Sequence changes in a minibinder against a SnoaL-like protein

The starting design was a 66-residue, three-helix minibinder, modelled with its second helix lying across helices and loops of a SnoaL-like domain-containing protein from an unclassified Phenylobacterium.

Target sequence: MSAAENKRLMQTAFEALGRGDSRPYLDLLDDDFTFTITGQTPWSRTIAGKAAVRRELFGPLFAQFADQYTAQLVNLIAEGDTVVVEHRGCVTTKGGKLYNNEYCLVCRLENGKLKSVKEYADSLLVDRVLDPPPWAQAEGSA

Starting sequence: DDDLDDDELEELAAAYAAELAALEESDDDDDDILRKKAAAYNAALMKMPNPEDEERFLELVRRLRR

In silico complex, binder last:
């Protein structure tokens, strides 16, 4: 698919996600989708597989939000099979803290499906505001 | 396999129903409650890979809230 069509797909998905509607974004995910959070926070790792990303990362992350997640889509840059998304989130956590991170997402698409996202964001804000993910609290993993 | 099994859907539905009940007992005004309910639904939706899971989830939620 063209860079322009990839850009349009990502724009539609992120505009909806920013107003609390995750369906267009979730519909784009490939079965082998991978998500990487960069940095050295408790959330920082690569998770492979759409089902794993949804159950282990997206679910626990969004479960911390006390209110509707909103976001401002700031910019989209597309070239080849890559779309870079810049956006600013805004949400209050169930702990009463403001989580208003700014993101640069390097996204790769193939055949109209989202293959990978690598998230760059303010790691200090993540560490100070979000509770650790389930895997960071687990002990005795085999 | 991407689908949630019955136990996973039951657990998700129970957690969501409990969150709704807590919101309905809160001191928040109606608009805040509605917005927070939408956020709770979105969090649950993140875990459901297909429309069939969502249909089953909503049926379970209705049973729990009767």
């Amino acid at each position: 698919m063209s860079a322009a069509e990839n850009k349009r797909l990502m724009q539609t998905a992120f505009e909806a996600l920013g107003r609390g509607d995750s369906r267009p974004y979730l519909d784009l995910l490939d079965d082998d989708f991978t998500f990487t959070i960069t940095g050295q926070t408790p959330w920082s790792r690569t998770i492979a597989g759409k089902a794993a990303v949804r159950r282990e990362l997206f679910g626990p992350l969004f479960a911390q939000f006390a209110d509707q997640y909103t976001a401002q889509l700031v910019n989209l840059i597309a070239e080849g099979d890559t779309v870079v998304v810049e956006h600013r989130g805004c949400v209050t956590t169930k702990g009463g803290k403001l989580y208003n991170n700014e993101y640069c997402l390097v996204c790769r698409l193939e055949n109209g499906k989202l293959k990978s996202v690598k998230e760059y964001a303010d790691s200090l804000l993540v560490d100070r505001v979000l509770d650790p993910p389930p895997w960071a609290q687990a002990e005795g993993s085999a | 396999d991407d689908d949630l099994d019955d136990d996973e859907l039951e657990e998700l539905a129970a957690a969501y129903a409990a969150e709704l009940a807590a919101l309905e007992e809160s001191d928040d005004d109606d608009d805040d409650i509605l917005r927070k309910k939408a956020a709770a639904y979105n969090a649950a939706l993140m875990k459901m890979p297909n429309p069939e899971d969502e249909e089953r989830f909503l049926e379970l939620v209705r049973r729990l809230r009767r």

In the middle of the interface, binder Met46 rested against target Ser22, Leu26, Phe58 and Phe62, and the nearby binder backbone hydrogen-bonded to target Arg54. Around this patch, binder Glu19, Arg35 and Glu54 formed salt bridges with target Lys94, Asp67 and Arg23, respectively.

All structures and mutation effects were inferred from computed models, not measured. Each design was made from the best one so far, the incumbent, and compared with it.

The first design put tyrosine in place of both Asp2, a loop residue lying against target Ala51, and Glu8, which grazed target Arg55 from helix 1. Predicted affinity was lower, and the starting design stayed. The variant could not be placed reliably, so neither tyrosine could be singled out as the cause.

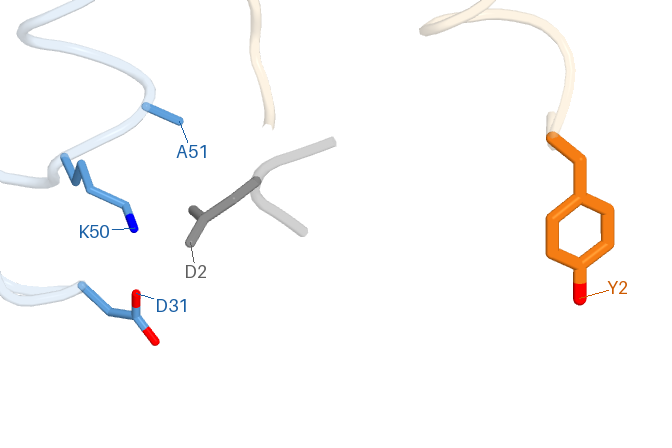
Tyrosine (orange) in place of Asp2 (gray), laid onto the earlier pose, with target Asp31, Lys50 and Ala51 in blue. Dashes in these pictures mark polar contacts in a single prediction; the text goes by what most predictions agree on, which may be fewer bonds.

Next came glutamate in place of binder Asp31, a helix 2 residue with no lasting target contact. The mutation was predicted to be helpful and was kept. Glu31 also stayed clear of the target, although binder Leu45 now reached target Leu26. Glutamate suits helices better than aspartate does, and may have steadied helix 2.

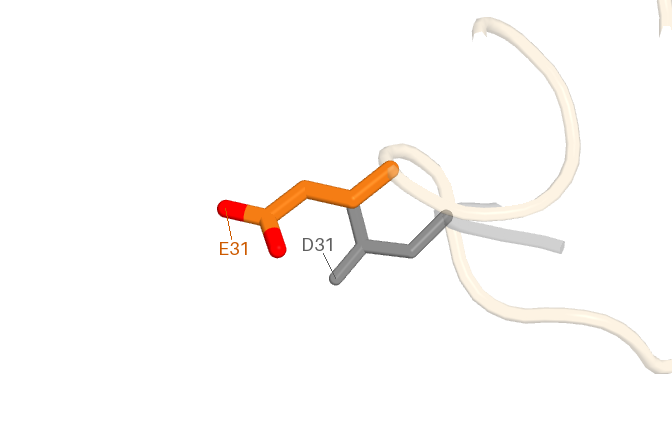
Glutamate in place of binder Asp31, with no target residue close enough to draw.

Serine was then tried in place of Arg35, which paired with target Asp67 and leaned on Gln68 from helix 2. Predicted affinity was far lower, and the mutation was dropped. No dependable binding pose emerged, plausibly because serine has neither the charge nor the reach to hold the acidic loop residue.

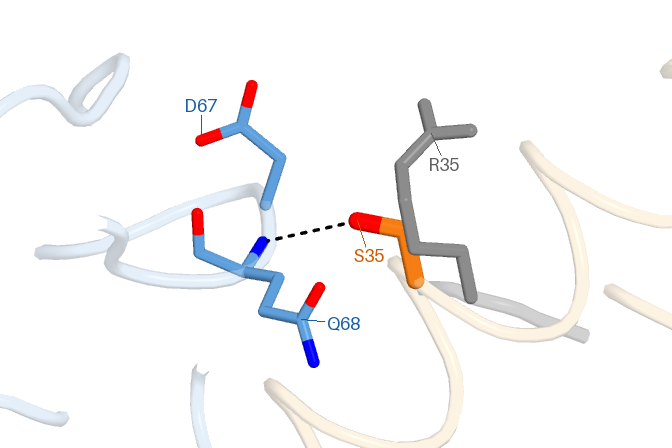
Serine in place of Arg35, with target Asp67 and Gln68.

Another helix 2 design had arginine in place of Tyr41, which only brushed target Arg23. This was predicted to be very harmful. The binder's position became uncertain. Repulsion from Arg23 or lost aromatic packing within the binder could have been responsible, since the faint original contact explained little.

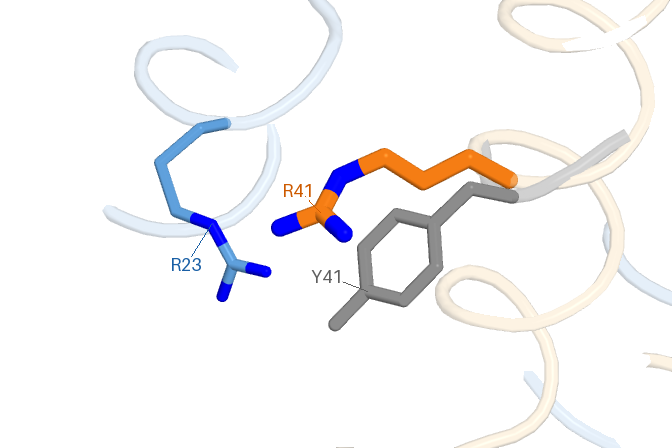
Arginine in place of Tyr41, near target Arg23.

At the end of helix 2, glutamine went in place of Met46, which sat on target Leu26, Phe58 and Phe62, and serine in place of Lys47, which lay against target Arg55 and Gly59. The pair gave much lower predicted affinity. Gln46 kept the phenylalanine contacts and hydrogen-bonded to target Ser22 but lost Leu26, while Ser47 hardly reached the target. A polar amide on a hydrophobic patch was a likely cost, though the mutations were not separated.

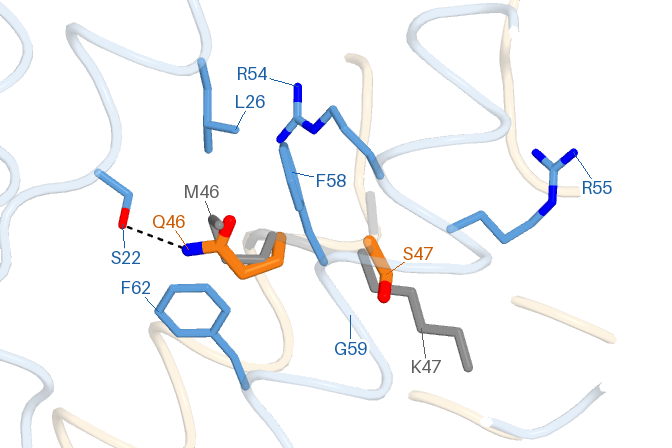
Glutamine in place of Met46 and serine in place of Lys47, with target residues including Leu26, Arg55, Phe58 and Phe62.

Glycine in place of Lys47 followed, removing the side chain that met target Arg55 and Gly59. Predicted affinity was higher, and this design became the incumbent. Gly47 only skimmed target Arg54, Arg55 and Gly59, and binder Met46 lost its backbone hydrogen bond to Arg54. Removing a positive charge beside two arginines may have outweighed those losses, or glycine may have eased the turn out of the helix.

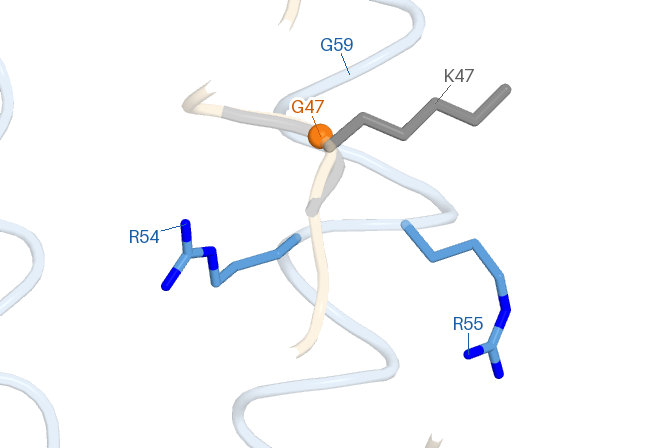
Glycine in place of Lys47, with target Arg54, Arg55 and Gly59.

The next design combined aspartate in place of Tyr41, still at the edge of target Arg23, with isoleucine in place of Met46, which covered target Ser22, Leu26, Phe58 and Phe62. Together they were predicted to be harmful. Asp41 found no stable partner. Ile46 held the hydrophobic residues and regained the backbone bond to target Arg54 but left Ser22, and binder Asn42 lost its bond to that serine's backbone. A looser fit around Ser22 may have contributed.

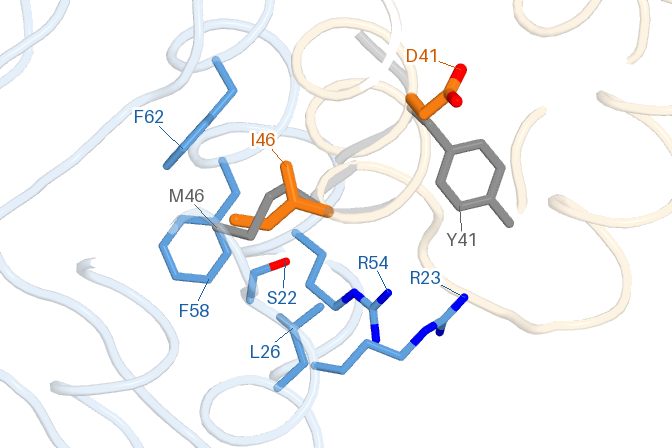
Isoleucine in place of Met46 and aspartate in place of Tyr41, with target residues including Ser22, Arg23, Leu26 and Phe62.

Isoleucine in place of Met46 was also paired with asparagine in place of Ala39, a helix 2 residue facing target Asp67 and Gln68. Predicted affinity came out lower, so neither was retained. Asn39 added hydrogen bonds to the backbone of target Phe65 and Asp67, but Ile46 again missed target Ser22, and binder Leu45 slipped off target Leu26. Branched isoleucine may have fitted less well than flexible methionine, though it was never tested alone.

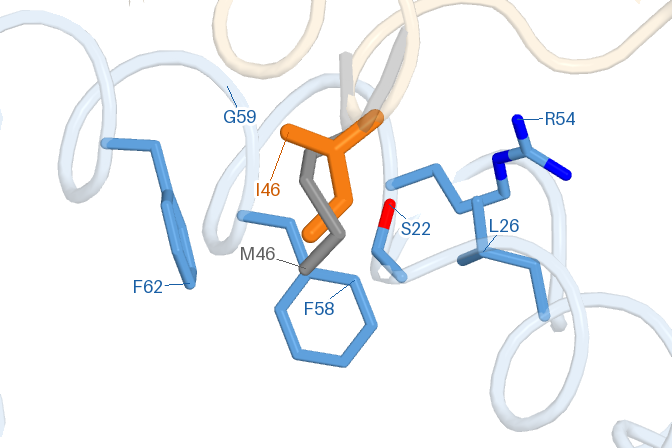
Isoleucine in place of Met46, with target residues including Ser22, Leu26, Phe58 and Phe62.

Asparagine then went in place of both Arg35 and Ala39, each in contact with target Asp67 and Gln68. The combination was predicted to be strongly harmful. Asn39 bonded to the backbone of target Phe65, but Asn35 merely grazed Gln68, and contacts with target Arg55 and Ser22 thinned. The new hydrogen bond apparently could not make up for the missing salt bridge.

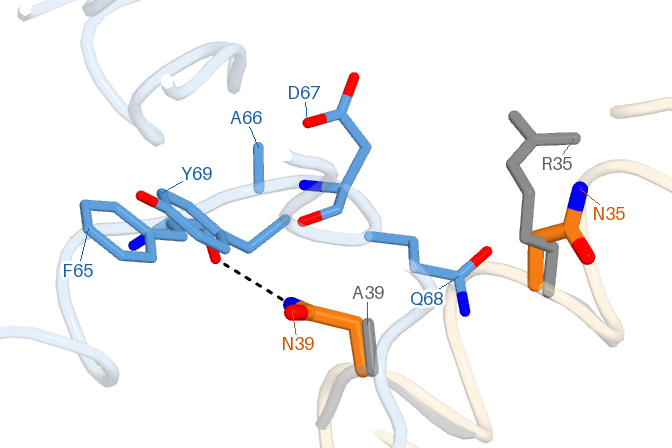
Asparagine in place of Ala39 and Arg35, with target Phe65 through Tyr69.

In helix 1, proline was put in place of Glu19, the salt-bridge partner of target Lys94. Predicted affinity fell far below the incumbent's. Pro19 made no steady contact, and binder Arg35 and Lys36 lost packing against target Gln68 and Asp67. Either the lost charge pair or proline's distortion of the helix could have accounted for this.

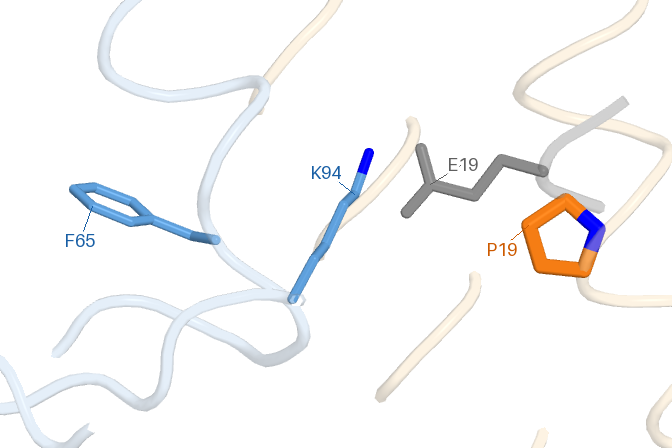
Proline in place of Glu19, with target Phe65 and Lys94.

Back in helix 2, a design carried alanine in place of Lys36, which touched target Asp67, and valine in place of Ala39, which touched Asp67 and Gln68. Its predicted affinity was much lower. Ala36 fell out of contact, and Val39 met only Asp67. Less positive charge near that aspartate and a branched side chain at close quarters were both plausible costs.

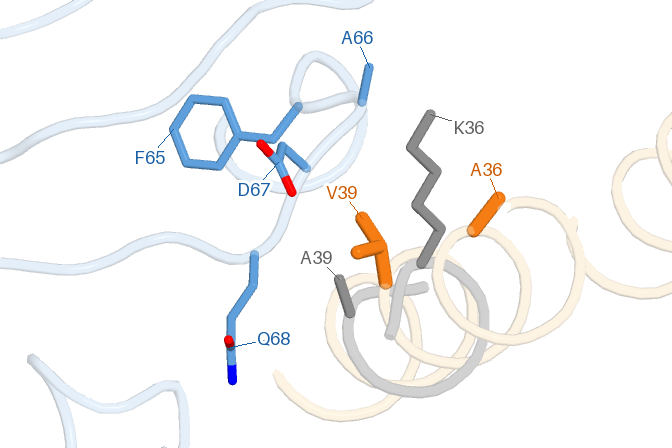
Valine in place of Ala39 and alanine in place of Lys36, with target Phe65 through Gln68.

Valine was tried in place of Leu45, which rested on target Arg23 and Leu26 from helix 2 and bonded to Arg54 through its backbone. The mutation was predicted to be harmless but offered no gain, and the incumbent stayed. Val45 kept only the backbone bond, while binder Met46 regained its own bond to Arg54. The leucine packing seemed dispensable, or was compensated.

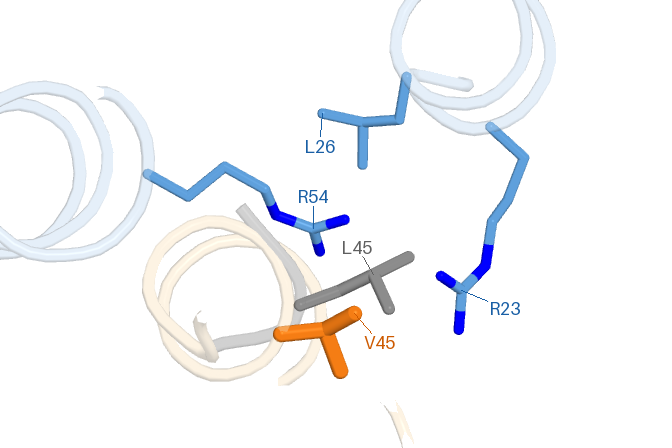
Valine in place of Leu45, with target Arg23, Leu26 and Arg54.

Glutamate in place of Asp2, then contacting target Ala51 and Arg55, was combined with leucine in place of Arg35, the partner of target Asp67 and Gln68. This design was predicted to be harmful. Neither new residue held on to the target, and binder Lys36 also left Asp67. The result was consistent with a need for arginine's charge, although Glu2 may have shared the blame.

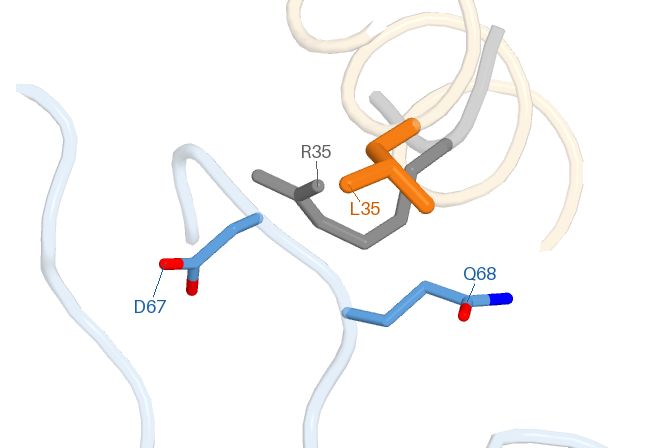
Leucine in place of Arg35, with target Asp67 and Gln68.

Another pairing put phenylalanine in place of Glu8, at the fringe of target Arg55, and glycine in place of Ala39, against target Asp67 and Gln68. Predicted affinity was higher, and both mutations were carried forward. Phe8 settled on Arg55 as binder Asp2 and Leu4 let go of it, while Gly39 only brushed the target loop. An aromatic ring can pair well with arginine, and glycine may have relieved crowding, but neither could be credited alone.

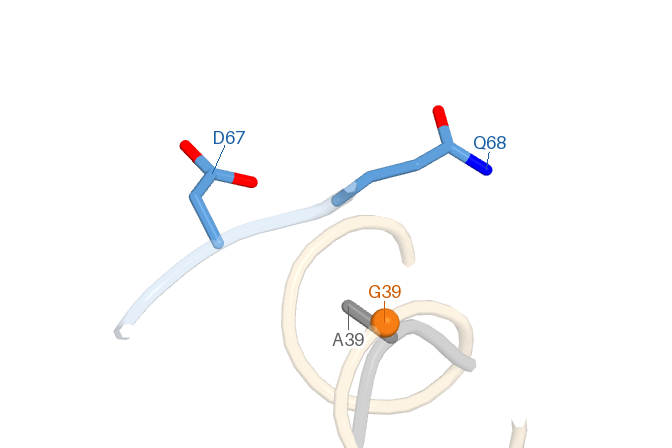
Glycine in place of Ala39, with target Asp67 and Gln68.

Proline then went in place of Met46, still seated on target Ser22, Leu26, Phe58 and Phe62. It was predicted to be severely harmful. No trustworthy pose remained, probably because proline could neither span the hydrophobic patch nor preserve the end of the helix.

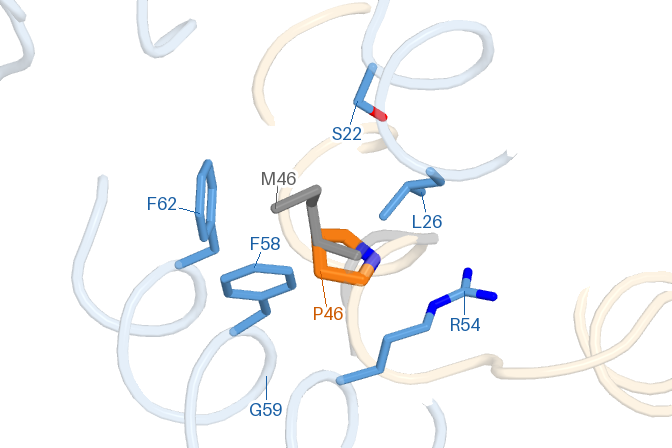
Proline in place of Met46, with target residues including Ser22, Leu26, Phe58 and Phe62.

Valine in place of Ala38, which grazed target Gln68 from helix 2, was tested with arginine in place of Glu54, the helix 3 partner of target Arg23. Predicted affinity was far lower, and both were discarded. Val38 remained marginal, and the binder's new arginine had no steady contact. Reversing the charge opposite Arg23 was the more evident cost, though it was not isolated.

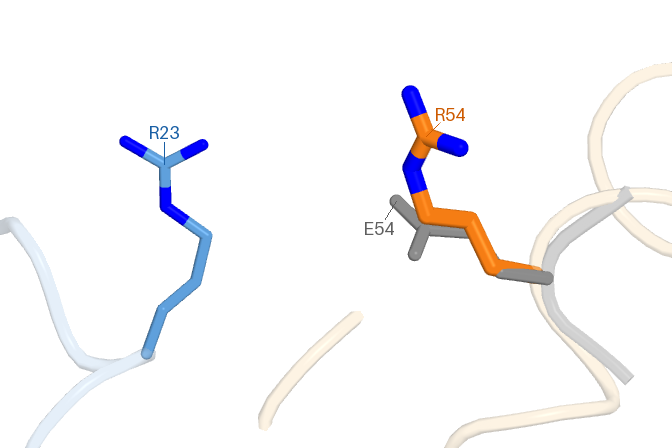
Arginine in place of binder Glu54, with target Arg23.

The best design overall carried phenylalanine in place of Glu8, glutamate in place of Asp31, and glycine in place of both Ala39 and Lys47. Its interface was modelled with confidence, and its predicted affinity was far higher than the starting design's.

Final sequence: DDDLDDDFLEELAAAYAAELAALEESDDDDEDILRKKAGAYNAALMGMPNPEDEERFLELVRRLRR

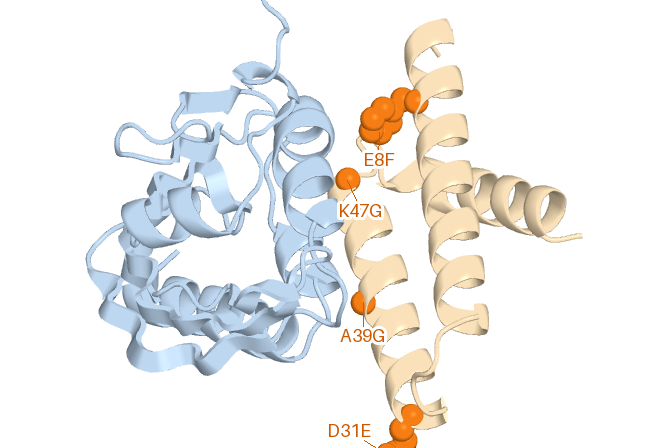
The final complex, with the target pale blue, the binder pale orange and side chains that differ from the start as orange spheres.

The predictions favored a long, flexible hydrophobic side chain, methionine, at binder position 46 against target Leu26, Phe58 and Phe62. Around it they favored complementary charges: binder Arg35, probably supported by Lys36, at target Asp67, Glu19 at target Lys94, and Glu54 at target Arg23. They also favored keeping binder Tyr41, with glutamate at 31, glycine at 47, and phenylalanine at 8 together with glycine at 39. Position 45 accepted leucine or valine. They argued against giving up the salt bridges, placing positive charge near the target's arginines, and putting proline at helical contact positions. Larger residues at 39 and glutamine or isoleucine at 46 also looked unfavorable, though these were seen only alongside other mutations.